# Side-chain edits in a minibinder against a Bacillus DUF5050 protein

Target, a DUF5050 domain-containing protein from a Bacillus species (possibly one domain of the protein): MSYFQTIRGVDAENLYYIDENEHLYQVNKQNGNETRITDQKFSSIHVDENWIYYLNSGDNYHLYKMKKNGEDNQLLVKQEISDIHLLDNWIYSKIDGNQDIYRVKTDGTENRLFSKHI

Starting design, a helical minibinder of 92 residues: SKEEAAEEAIELMEKGVRSALAKYGDNSEDYVEEVKELFEEALESDYADEILKEIREAIEDHLGDRLSIWDLAELLNKLKLIVAEFKYYFSN

All structures here are models, and every effect on binding is a prediction drawn from them, not a measurement.

The starting design lays helix 4 across two target patches. On one, binder I69, W70, A73 and E74, joined by Y31 from helix 2, cover strands bearing target H85, L87 and Y92. On the other, binder K80, L81, A84, E85, Y88 and Y89 follow the target's N-terminal loop (Y3 to I7) and the strand residues R8, G9, V10 and L15. Each mutant is made from and compared with the working design, the best so far, which is initially the starting design. Edits always refer to binder positions.

## Helix 4 and the target's N-terminal loop

The mutant A73S, E85V, Y89H ranks far lower than the starting design. All three edits fall on helix 4, where A73 rests on target H85 and L87, E85 hydrogen bonds to the backbone of target I7, and Y89 touches target Y3 and I7 while bonding to the backbone of Q5. The mutant cannot be placed reliably on the target, so its contacts are unknown. Disturbing both patches at once may be too much, but no single edit can be blamed.

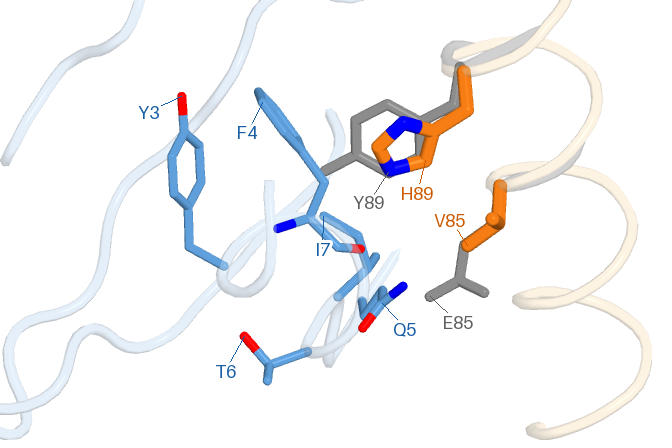
Y89H and E85V beside target Y3 to I7, with old side chains in gray, new ones in orange and target residues in blue. Throughout, dashed lines are the polar contacts of just the one model drawn; the text counts only contacts that most of the models share.

With Y24F, N77Q and A84R, predicted affinity is much lower. F24 on helix 1 reaches target F114, and Q77 turns a glancing contact with target H46 into packing. However, A84 lay against target V10, and the long, charged arginine finds no stable partner. The binder shifts, losing the contact of K80 with V10 and the bond of E85 to target I7. Binder D26 gains a salt bridge to target R103, but binder D30 approaches the like charge of target D88.

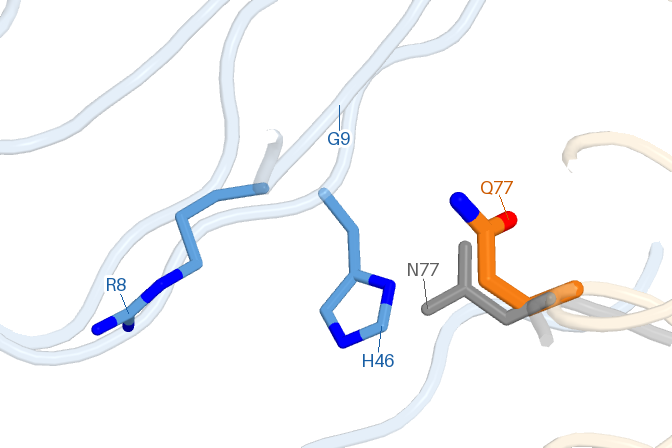
N77Q with target R8, G9 and H46.

The combination D26L, S28A, Y89F is superior by the score and becomes the working design. The two loop edits add little contact: L26 grazes target D88 and A28 stays clear. Lacking a hydroxyl, F89 gives up the bond to the backbone of target Q5 and lies against T6 and I7. Meanwhile, the backbone of binder L81 bonds to Q5, and binder E54 engages target S2 and Y3. The target loop may settle better against the binder as a whole.

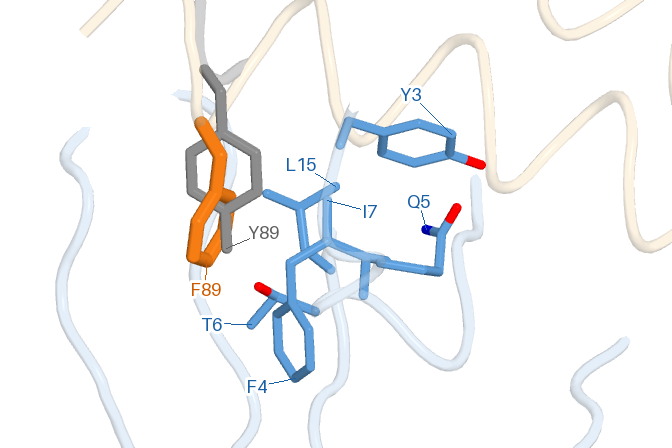
Y89F with target Y3 to I7 and L15.

E85M weakens the modelled interaction. In the working design, this glutamate hydrogen bonds to the side chains of target Q5 and T6 and the backbone of T6 and I7. Methionine packs against target Y3, F4 and I7 but replaces none of those bonds, and the new contacts of binder E54 and L81 also disappear. The carboxylate probably helps hold the loop in this arrangement.

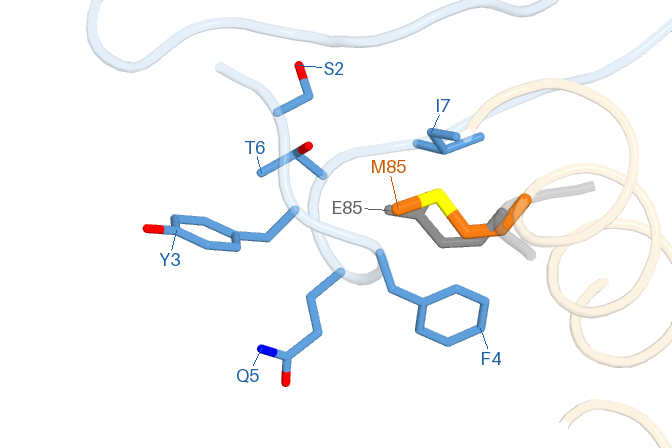
E85M with target S2 to I7.

## The helical scaffold and the strands around target L87

G16A leaves the ranking essentially unchanged and is not kept. Neither residue at this helix 1 position contacts the target. Alanine generally suits a helix better than glycine, but neither that nor an added contact between binder A84 and target I7 brings a clear benefit.

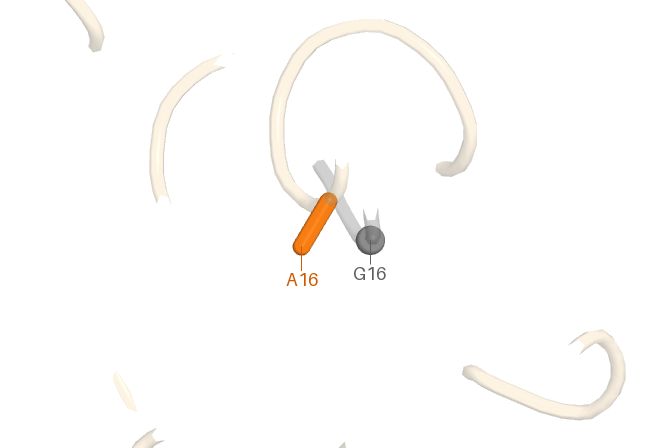
G16A, with no target residue near enough to draw.

Together, A73I, L76V and F86L are computed to be strongly unfavorable. I73 retains alanine's contacts with target H85 and L87 and adds Y92, yet the binder moves and its I69 loses both L87 and Y92. V76 gives up a marginal contact with L87, and position 86 trades target Y3 for F4. One possible reading is that a branched side chain at 73 crowds the close approach to the strands, although the other edits may contribute.

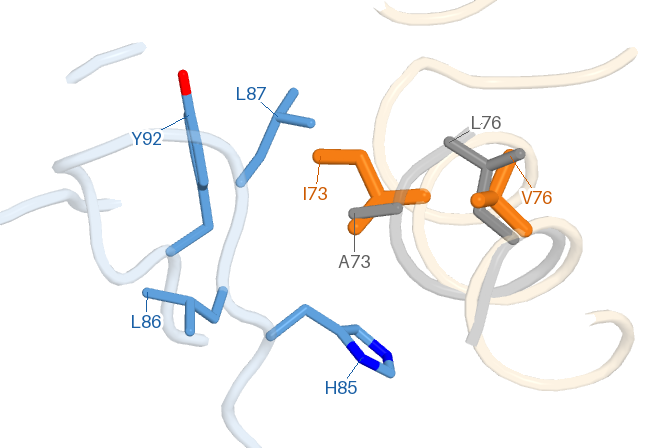
A73I and L76V with target H85, L86, L87 and Y92.

Predicted affinity is higher with V32I, which is carried forward. This helix 2 position has no lasting target contact before or after, and the only interface change is the loss of a hydrogen bond from binder E54 to target S2. The contacts do not explain the gain; the extra carbon might improve packing within the binder.

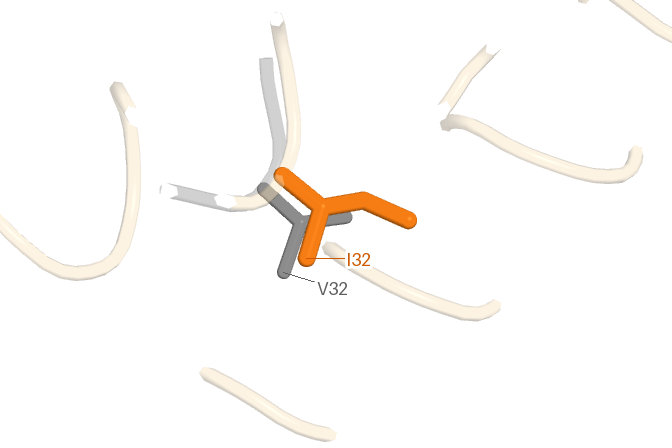
V32I, with no target residue in the view.

D61E makes no appreciable difference to the score, so the working design stands. The edit lengthens an acidic side chain on helix 3 without changing its charge or bringing it against the target.

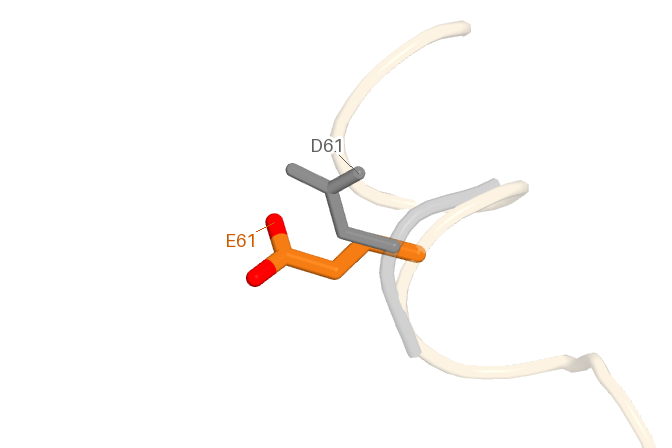
D61E, too far from the target for any of its residues to be drawn.

The mutant L26I, Y31E, W70F ranks much lower. I26 only skims the surface near target L87. E31 still touches L87, but bonds to the backbone of target D88 where tyrosine bonded to the side chain, placing an acid beside an acid. F70 keeps all of tryptophan's partners, with a smaller ring to cover them. Farther along helix 4, K80 loses target V10 and E85 loses its bond to target Q5. Charge repulsion and reduced burial are both plausible causes.

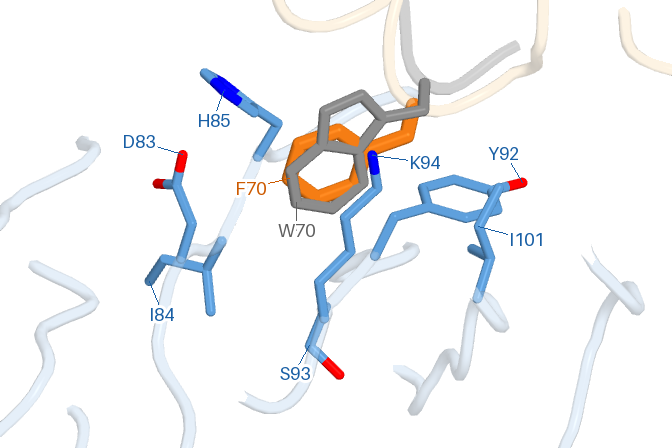
W70F with target D83, I84, H85, Y92, S93, K94 and I101.

## Helix 4 along target Y3 to V10

Restoring tyrosine with F89Y is inferior by the score. F89 now only brushes target T6, whereas Y89 packs against F4 and I7 and regains its bond to the backbone of Q5. In exchange, binder L81 loses its own bond to Q5, and binder E54 leaves target Y3. The hydroxyl seems to favor a less suitable arrangement of the loop, suggesting that Y89F contributed to the earlier gain.

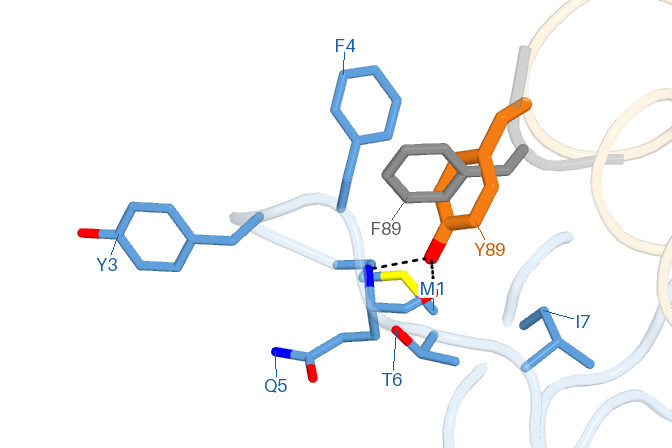
F89Y with target M1 and Y3 to I7.

L81E makes the modelled interaction much weaker. Leucine covers target I7, R8 and G9, while glutamate makes only a hydrogen bond to Q5 and forms no salt bridge with R8. Binder K80 also loses target V10, and binder E85 loses its bond to Q5. A short, charged side chain is probably a poor substitute for leucine's nonpolar surface on this stretch.

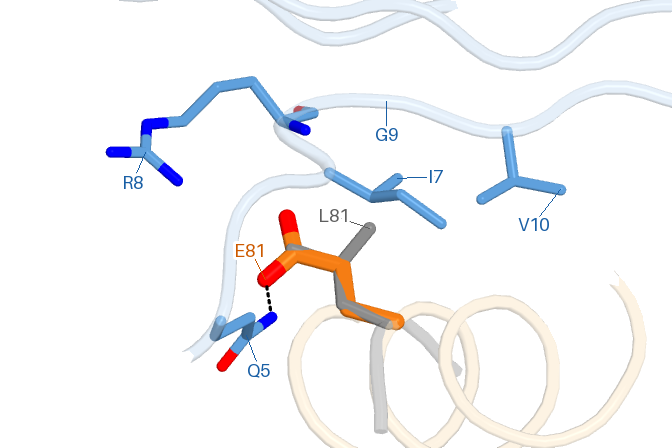
L81E with target Q5, I7, R8, G9 and V10.

W70T, L81Y and F90W together rank about level with the working design and are not adopted. T70 covers far less than tryptophan, retaining target H85, K94 and I101 and adding a hydrogen bond to K94. Y81 extends leucine's coverage to target V10 and bonds to the backbone of R8, while W90 firms up a faint contact with target Y3. The binder repositions, bringing its S1 and E4 onto Y3 and taking its Y31 off target L87. These gains may offset the missing tryptophan ring.

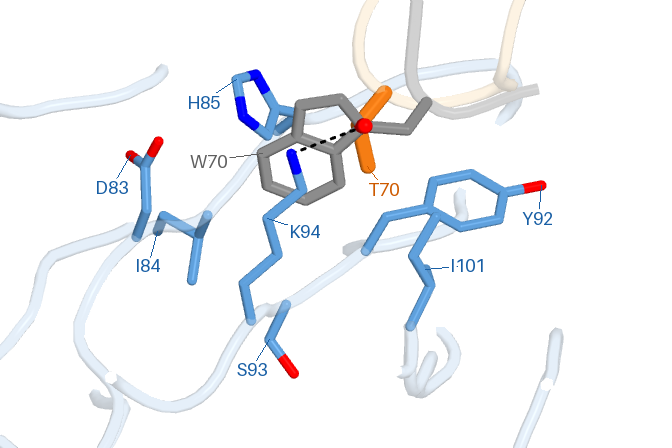
W70T with target D83, I84, H85, Y92, S93, K94 and I101.

For E54A, E74D and A84Q, predicted affinity is far lower. A54 on helix 3 no longer reaches target Y3. Locally, the other edits look helpful: D74 bonds to target H85 and avoids glutamate's proximity to target D83, and Q84 keeps target V10 while adding L15 and a bond to K29. Yet binder L81 and E85 both lose their bonds to target Q5. As with A84R, a larger residue at 84 may disturb the seating of the helix, but neither mutant isolates it.

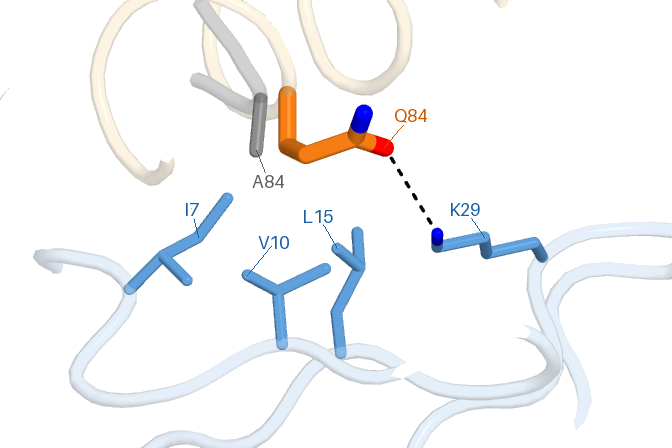
A84Q with target I7, V10, L15 and K29.

The score hardly moves with Y31F, E54R and L81R, and the working design is retained. F31 loses tyrosine's contacts with target L87 and D88, R54 leaves target Y3, and R81 touches only target R8. The binder again shifts so that its S1 and E4 meet Y3, which may compensate. In this combination, at least, a long basic side chain is tolerated at 81.

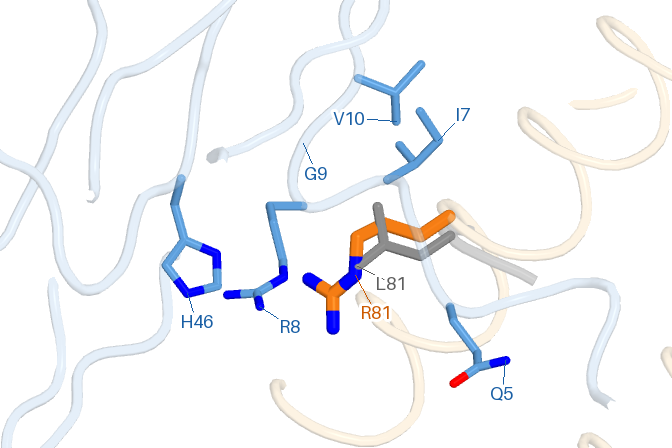
L81R with target Q5, I7 to V10 and H46.

F86H is computed to be unfavorable. The phenylalanine lies against target Y3, and the smaller, more polar histidine makes no persistent contact. Binder E54 also leaves Y3, and binder L81 and E85 lose their bonds to target Q5. The nonpolar ring appears to support the loop beyond its own point of contact.

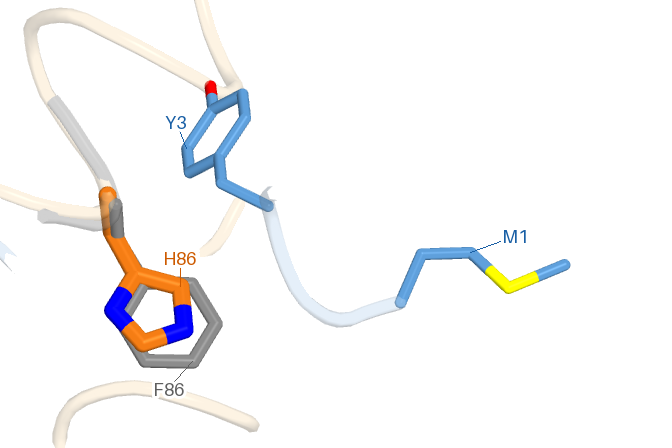
F86H with target M1 and Y3.

The mutant E74D, L81K, F90N is markedly inferior by the score. D74 again bonds to target H85, but K81 keeps only R8 of leucine's target partners, and N90 loses a light contact with target Y3. Binder E54 and E85 also leave Y3, and K80 leaves target V10. Since arginine at 81 was tolerated, positive charge alone is an unlikely explanation; here, no new grip on Y3 makes up for the losses.

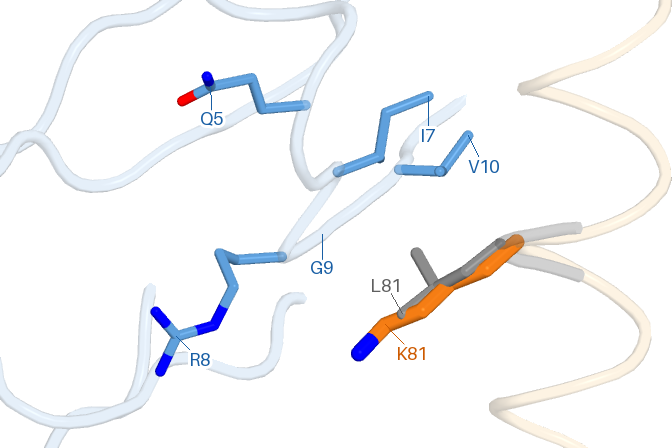
L81K with target Q5, I7, R8, G9 and V10.

## Helices 1 to 3 and their helix 4 neighbors

E54T, A73V and L81Q give a far weaker modelled interaction. The original residues contact target Y3, the H85 and L87 pair, and I7 to G9, respectively. No dependable bound arrangement emerges, so new contacts cannot be assigned. The result fits a preference for alanine at 73 and nonpolar surface at 81 without establishing either.

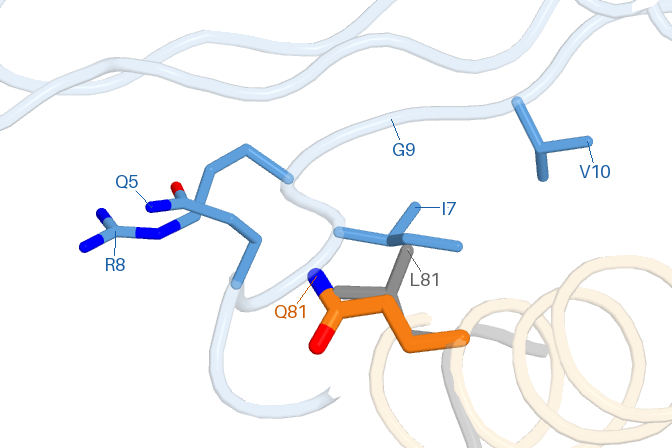
L81Q with target Q5, I7, R8, G9 and V10.

The mutant S19E, Y31F, D61E ranks higher and becomes the working design. E19 on helix 1 and E61 on helix 3 stay off the target, like the residues they replace, and F31 gives up tyrosine's packing on target L87 and its bond to D88. The binder shifts, bringing S1 and E4 onto target Y3, while binder E54 leaves Y3, Y24 leaves target F114 and L81 loses its bond to target Q5. Both earlier mutants that released position 31 from L87 moved similarly, so Y31F may permit this arrangement. D61E was neutral alone, and the gain cannot be assigned to one edit.

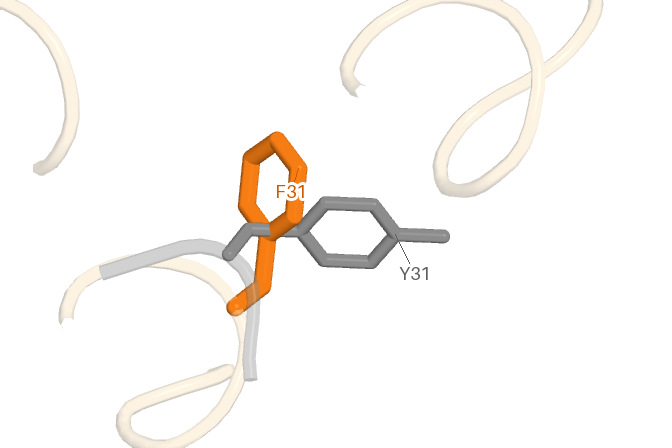
Y31F, shown with the old binder laid onto the new pose and no target residue close enough to draw.

## The interface as a whole

This last mutant is the best overall, ranking far higher than the starting design with a confidently modelled interface. It carries S19E, D26L, S28A, Y31F, V32I, D61E and Y89F.

Final design: SKEEAAEEAIELMEKGVREALAKYGLNAEDFIEEVKELFEEALESDYADEILKEIREAIEEHLGDRLSIWDLAELLNKLKLIVAEFKYFFSN

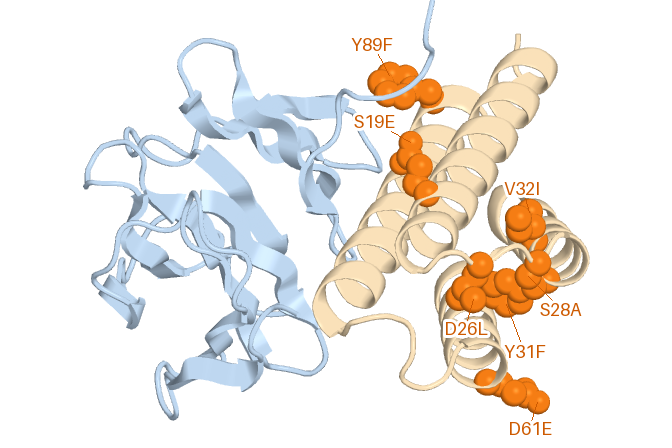
The whole final complex, with the target in pale blue, the binder in pale orange and side chains that differ from the start as orange spheres.

The predictions favor a helix that spans both target patches. On the strands around target H85, L87 and Y92, nonpolar binder I69 and L72 accompany a small A73 and a broad W70, while R56 forms a salt bridge with target D88. Along target I7 to V10, the favored residues are leucine at 81, with tyrosine a possible alternative, and alanine at 84, flanked by K80 on V10 and Y88 on target L15 and K29. Target Y3 and F4 take nonpolar contacts from binder A5, A9, L12, I82, F86 and F90, with S1, E4 and E8 hydrogen bonding to the loop. Phenylalanine is preferred to tyrosine at 89, and glutamate to methionine at 85, although both comparisons predate the final pose, in which E85 packs against F4 and I7 without its earlier bonds.

The predictions argue most directly against glutamate at 81 and histidine at 86. Less certainly, because these edits came in combinations, they disfavor replacing alanine at 73 or 84, shortening E74, and placing an acid at 31 beside target D88. They also favor attention to the whole binder, since added local contacts often accompany a lower rank, and none of the retained edits is a principal contact in the final complex.